# Minibinder variants against a Rhizopus CSN8/PSMD8/EIF3K domain-containing protein

Target sequence, possibly a single domain of the protein: MSTVYPIYLASCLLKDDIQSARYIRKRIKSQGLHTTEIDAIWSVIVAYIQKSYSNMYSCIDNYSWSDLMQVLVGRIKENMRNQMLILIPNVYTSIELNQAAEFFGLQENELLPELMNRGWKYDANTKILCPMKPGSFNSSLTNDYQISKLADIVIQLEKF

Starting minibinder, 76 residues: SRREAWAEPMRIRRFTLNGRTFYLPPALLERGAYRFIPASLIEQRPGESDEEARRRVQRIIDANLDYYIDFLEDLQ

Predicted complex (target, then binder):
Amino acid sequence: MSTVYPIYLASCLLKDDIQSARYIRKRIKSQGLHTTEIDAIWSVIVAYIQKSYSNMYSCIDNYSWSDLMQVLVGRIKENMRNQMLILIPNVYTSIELNQAAEFFGLQENELLPELMNRGWKYDANTKILCPMKPGSFNSSLTNDYQISKLADIVIQLEKF
Amino acid sequence: SRREAWAEPMRIRRFTLNGRTFYLPPALLERGAYRFIPASLIEQRPGESDEEARRRVQRIIDANLDYYIDFLEDLQ
């Protein structure tokens, strides 16, 4: 029984269905069915909700998942990286390589060739990337993206 | 009480992003809850004064306060 709840929670995250994930978490709590794997995937979900992407990648990488969960968390990482390839060009005119590495959950030496292959420009003296916008993009989705990312910036400025 | 413990974190603050003005409690902003509130509900509207916008958003937050507190507590 407890082996399916991590799969349900991961599936909710893959669908970006956070309200279903919250419902399942509440049901698990009321039934007293905590396991370490449930808590591990919940920590991933919380980090995602809070926009703490480096923490999300750390929570994934620092836990020894069951076989099926390993596949699902791998897909979660890839989905996040794909979202960042769309989001960063639409929010940033330039971004430091170290900051981009946090958003992608990759080391700088792993990330840089991939971004340059996608047409991003890099100045090695300043360590600043200039993103390449992908092809066509839904403007309605872009507006929601921009608010989310700008809110993250405001949190950095207004904390304290 | 539960509501008293959240009163200060749930106070609405004004912020401006790229020339657009919004009102939202910092607790909801910091925890990503704004994803579940359409931006049009918390953005200051054309012709709306700062006070009018604050009151409108305050009514929305107050009407849903138990939901937002429950959401924030799920993240703890």

The site was mostly helical. Helix 3 of the binder lay against target R22, K26 and I49, while its strands and helix 2 met a hydrophobic stretch formed by target I147, L150, A151, V154 and I155. The binder loop after helix 2 faced a more polar patch that included target D16, K51 and D152.

All structures and outcomes were computed, and none was checked by experiment. Each design was ranked against the best one so far, called the working design. Swaps always refer to the binder.

Design 1. L29V/Y67L changed a helix 2 leucine that rested on target A151 and I155, and a helix 3 tyrosine hydrogen-bonded to target Q19. As far as predicted binding went, the pair was highly detrimental. The binder could not be placed reliably. Shorter hydrophobic reach, loss of the hydroxyl, or both may have been responsible.

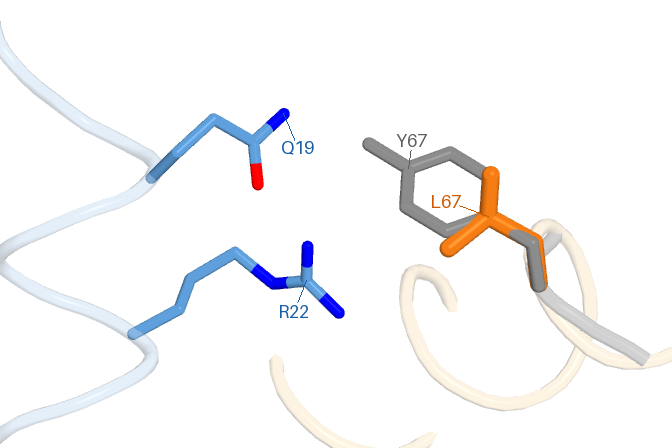
Y67L is overlaid on the earlier pose near target Q19 and R22, with the old side chain gray, the new one orange and target residues blue. The close-ups each come from a single predicted structure, whose polar contacts are dashed; only those that persist from model to model count as bonds in the text.

Design 2. R35A/D70Q replaced a loop arginine that paired with target D16 and touched target Y48 and K51, and a helix 3 aspartate that formed salt bridges with target R22 and K26. The target was predicted to find this variant a far looser partner. No dependable pose emerged. Both swaps removed charge pairs, so neither could be blamed alone.

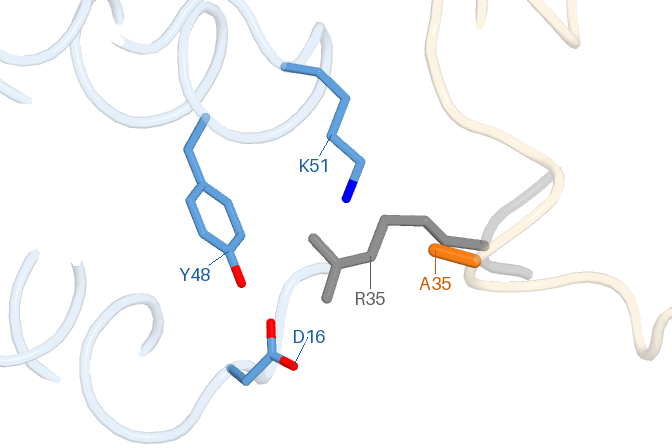
R35A is overlaid on the earlier pose beside target D16, Y48 and K51.

Design 3. D70W changed only the aspartate that bridged target R22 and K26. The swap was expected to leave the binder much less able to bind. Its position on the target became uncertain, probably because a bulky, neutral ring cannot stand in for a carboxylate between two positive side chains.

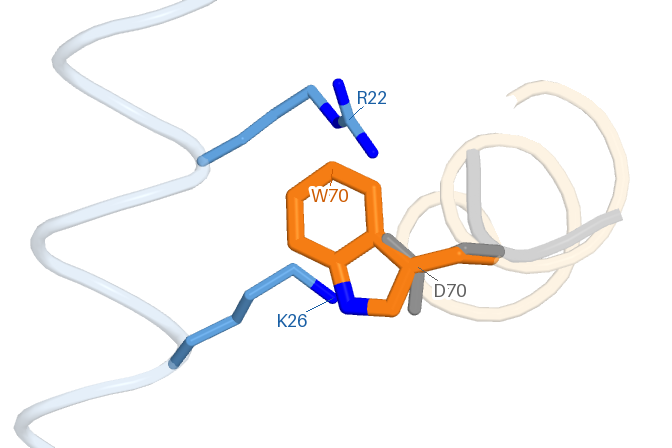
D70W is superimposed on the earlier pose with target R22 and K26.

Design 4. R31N shortened a helix 2 residue that leaned on target Q50. In the predictions the change seemed to help, and it entered the working design. N31 hydrogen-bonded to target Q50, an amide pairing that may suit this neutral, polar spot better than a long cation. Elsewhere, binder L75 gained target V46, while binder F15 and L17 lost target V154 and L150, respectively.

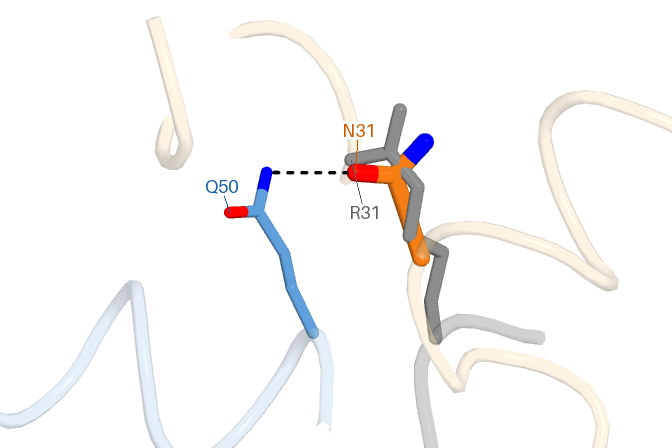
R31N is shown with target Q50.

Design 5. N18R/F36Y altered two loop residues: the asparagine had no stable contact, and the phenylalanine grazed target I18 and Q19. Predicted binding was higher, and both swaps were carried forward. Binder R18 hydrogen-bonded to the backbone of target V91 and lay against target L150, whereas binder Y36 stayed marginal. Arginine's reach was a plausible explanation, although the swaps were not separated.

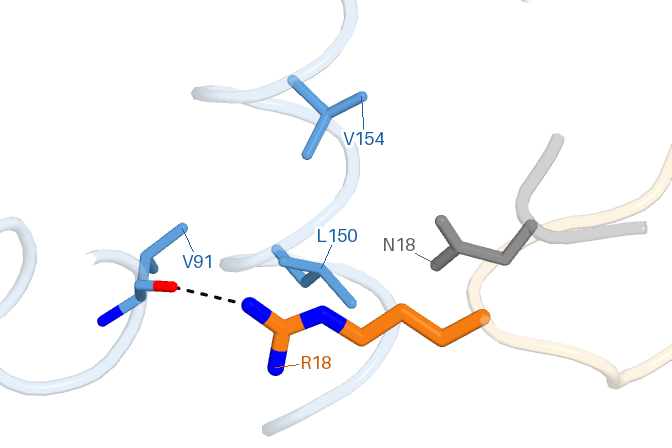
N18R is shown with target V91, L150 and V154.

Design 6. D70I put a branched hydrocarbon in place of the aspartate paired with target R22 and K26. For modelled binding, this was severely detrimental. No reliable complex was obtained. Since isoleucine fared as poorly as the much larger tryptophan, lost charge was a likelier cause than bulk alone.

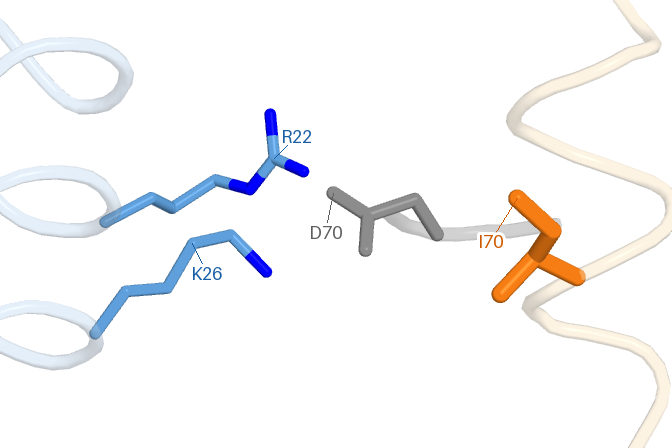
D70I is overlaid on the earlier pose beside target R22 and K26.

Design 7. L75K replaced the helix 3 leucine that sat on target V46 and I49. With this swap, the binder was predicted to be a much looser partner. It had no well-defined pose, consistent with the cost of pressing a charged amine against a hydrophobic patch.

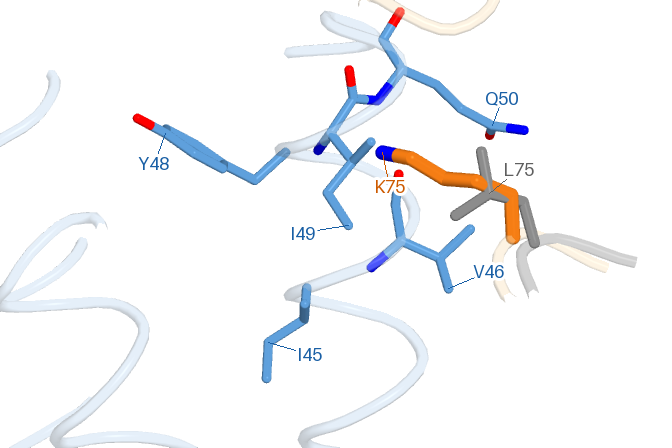
L75K is superimposed on the earlier pose near target I45, V46, Y48, I49 and Q50.

Design 8. L17Q/L75F changed a strand 1 leucine that touched target A151 and V154, along with the leucine on target V46 and I49. The variant was computed to be less able to bind. The pose shifted, with binder Q17 meeting target E158 and binder F75 reaching target I18, R22, W42, V46 and I49. Despite some new loop contacts, other binder residues lost packing against target I147, A151 and I155. The ring's wider reach may not have repaid the losses along that hydrophobic stretch.

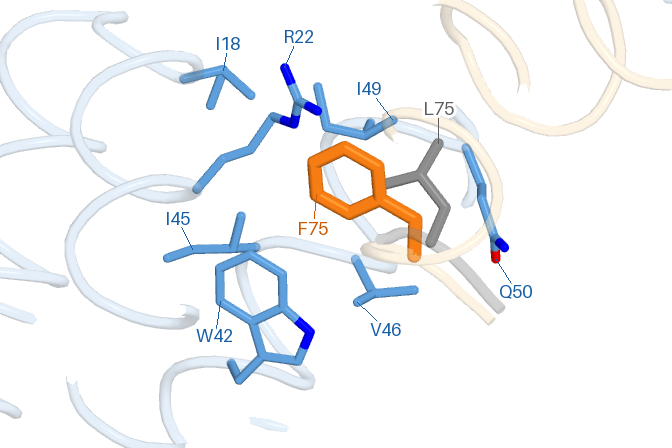
L75F is shown among target I18, R22, W42, I45, V46, I49 and Q50.

Design 9. R18V/L75V replaced the arginine that contacted target V91 and L150, and the leucine on target V46 and I49. The change seemed to do little to predicted binding, and it was not kept. Binder V18 only brushed target N90, I147 and L150, while binder V75 retained target I49 and made a backbone hydrogen bond to target Q50. New contacts from binder residues 34 to 36 may have offset the hydrogen bonds lost at binder positions 18 and 31.

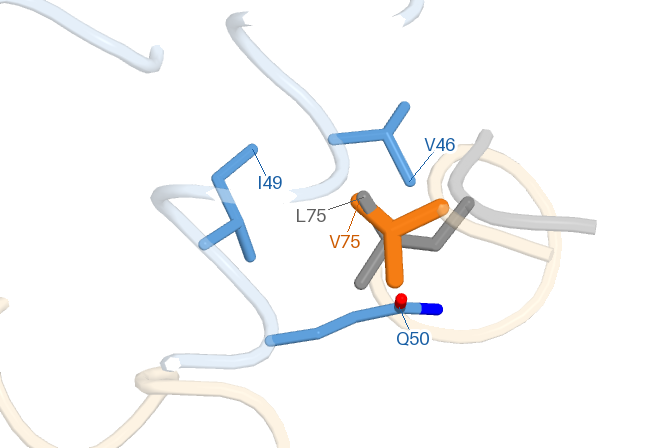
L75V is shown with target V46, I49 and Q50.

Design 10. Y34F/S40A removed two loop hydroxyls. The tyrosine had touched target A151 and I155 and hydrogen-bonded to both the side chain and backbone of target D152, while the serine had a backbone hydrogen bond to target D144. Computed binding was lower. Binder F34 kept only target I155, and binder A40 made no lasting contact. Losing the donor to target D152 probably mattered, but S40A could have contributed.

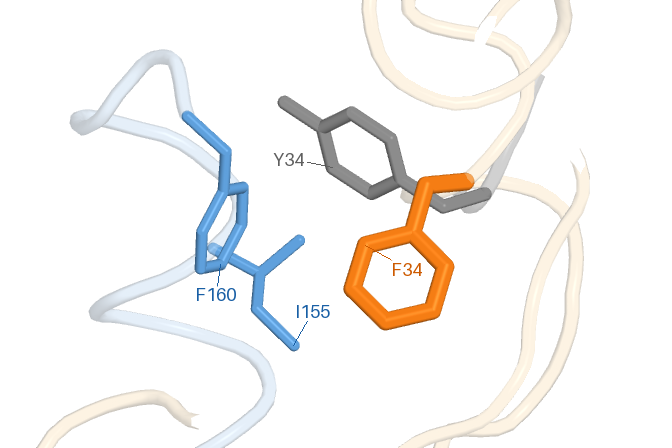
Y34F is shown near target I155 and F160, with the old binder laid onto the new pose.

Design 11. A7R/F71M changed a helix 1 alanine with no regular contact and a helix 3 phenylalanine that lay against target R22 and I49. In terms of predicted binding, the pair was strongly detrimental. The binder could not be positioned with confidence. Loss of the flat, rigid ring was the more obvious suspect, though an effect of A7R was not excluded.

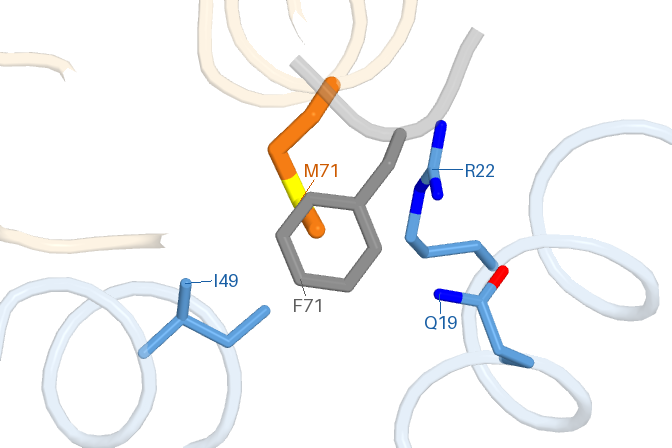
F71M is shown with target Q19, R22 and I49.

Design 12. G32M added a side chain to a loop glycine that just reached target I49. The target was expected to find this variant a looser partner. Binder M32 contacted target I49, Q50, K51 and S148, but binder L17 and Y34 lost target A151, and binder R20 lost target I147. The added bulk, or reduced backbone freedom, may have disturbed the existing fit.

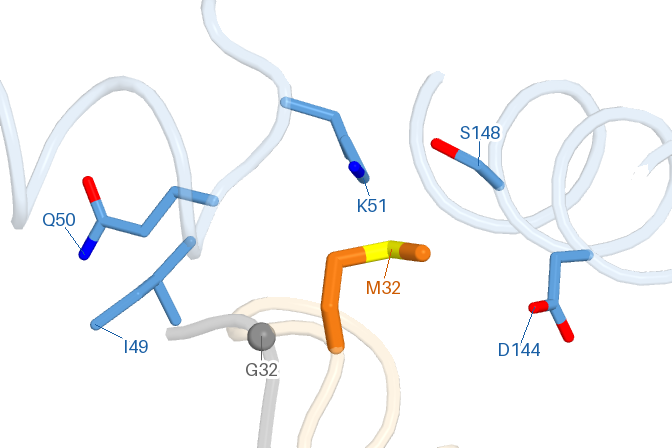
G32M is shown among target I49, Q50, K51, D144 and S148.

Design 13. S40N/L75N replaced the serine with a backbone hydrogen bond to target D144 and the leucine on target V46 and I49. The swaps were predicted to leave the binder far less able to bind. No trustworthy pose was found. Together with L75K, this suggested that the patch disfavors polar side chains, although the share due to S40N was unknown.

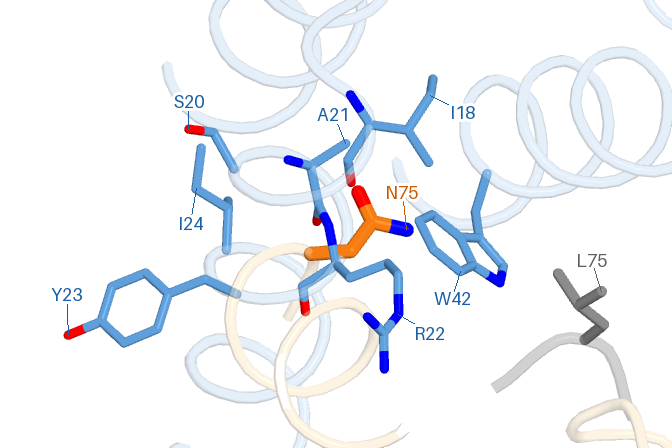
L75N is overlaid on the earlier pose, with target I18, S20, A21, R22, Y23, I24 and W42 drawn.

Design 14. P38G/A39V altered a loop proline that skimmed target D144 and an alanine that rested on it. The change seemed to hurt modelled binding badly. Binder G38 had no stable contact and binder V39 only grazed target Q19. The pose moved, and new contacts formed as binder L17, R20 and L29 lost packing on the hydrophobic stretch. Flexible glycine beside a branched valine may have reshaped the loop.

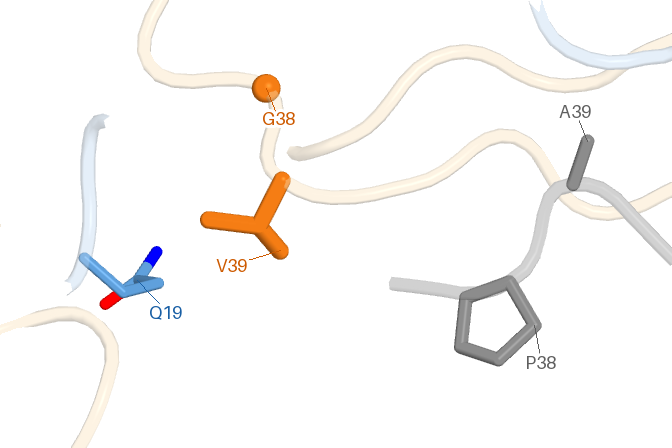
P38G/A39V is shown near target Q19, with the old binder laid onto the new pose.

Design 15. A33I/R35Q changed a loop alanine with no persistent contact and an arginine that formed salt bridges with target D16 and D152 but lay near the positive target K51 and K149. Predicted binding was much higher, and both swaps joined the working design. Binder Q35 hydrogen-bonded to target K51, packed against it, and bonded to the backbone of target I49. A neutral amide plausibly relieved repulsion while keeping polar contacts. Binder I33 had no steady partner, but an indirect effect on the loop remained possible.

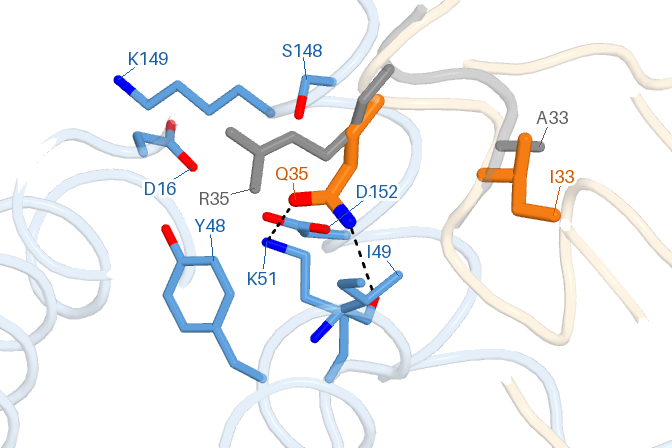
A33I/R35Q is shown with target D16, Y48, I49, K51, S148, K149 and D152.

Design 16. E30A/Y36T replaced a helix 2 glutamate that brushed target Q50 and the loop tyrosine, which by then rested on target I18. As far as computed binding went, the pair was detrimental. Binder A30 still brushed target Q50, whereas binder T36 left target I18 and only skimmed target Q19. Threonine was probably too short to replace the ring, though E30A was not tested separately.

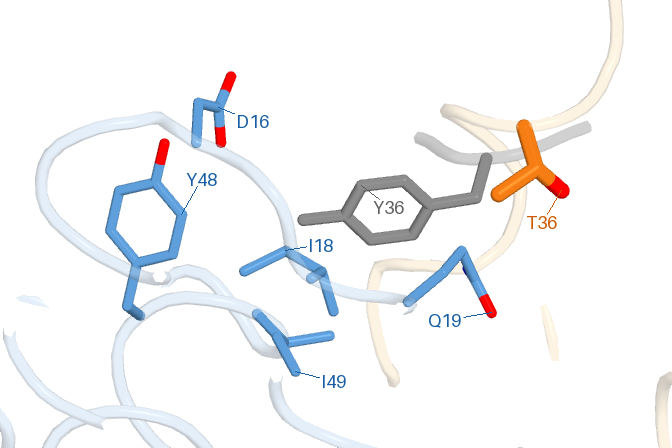
Y36T is shown with target D16, I18, Q19, Y48 and I49.

The best overall was design 15, which carried N18R/R31N/A33I/R35Q/F36Y. It ranked far above the start and had a confidently predicted interface.

Final sequence: SRREAWAEPMRIRRFTLRGRTFYLPPALLENGIYQYIPASLIEQRPGESDEEARRRVQRIIDANLDYYIDFLEDLQ

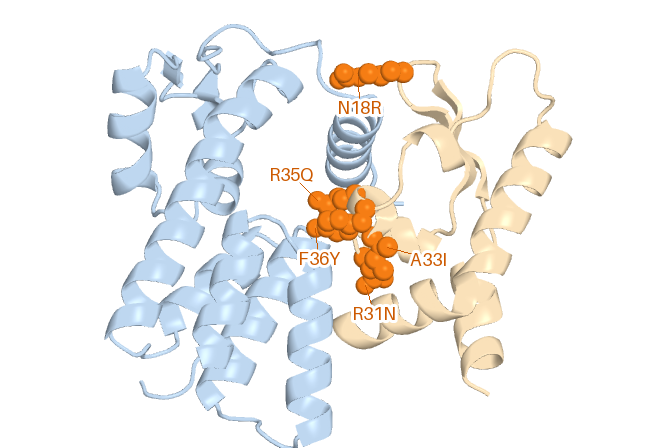
The final complex is shown with the target pale blue, the binder pale orange and the side chains that differ from the start as orange spheres.

The predictions favored a binder whose helix 3 presented acidic D70 and D74 to target R22 and K26, with aromatic F71 alongside and an aliphatic residue at position 75 facing target V46 and I49. They also favored keeping binder L17, F22 and Y34 on the hydrophobic stretch from target I147 to I155, with the tyrosine bonded to target D152. Neutral amides at binder positions 31 and 35 suited target Q50 and K51, and tyrosines at binder positions 36 and 67 met target I18 and Q19. Arginine at binder position 18 added contacts but appeared replaceable.

Single swaps argued most clearly against a hydrophobic residue at binder position 70, lysine at 75 and methionine at 32. Paired swaps also cautioned against disturbing binder loop residues 38 to 40. Larger side chains that gained local contacts were not favored when packing elsewhere was lost.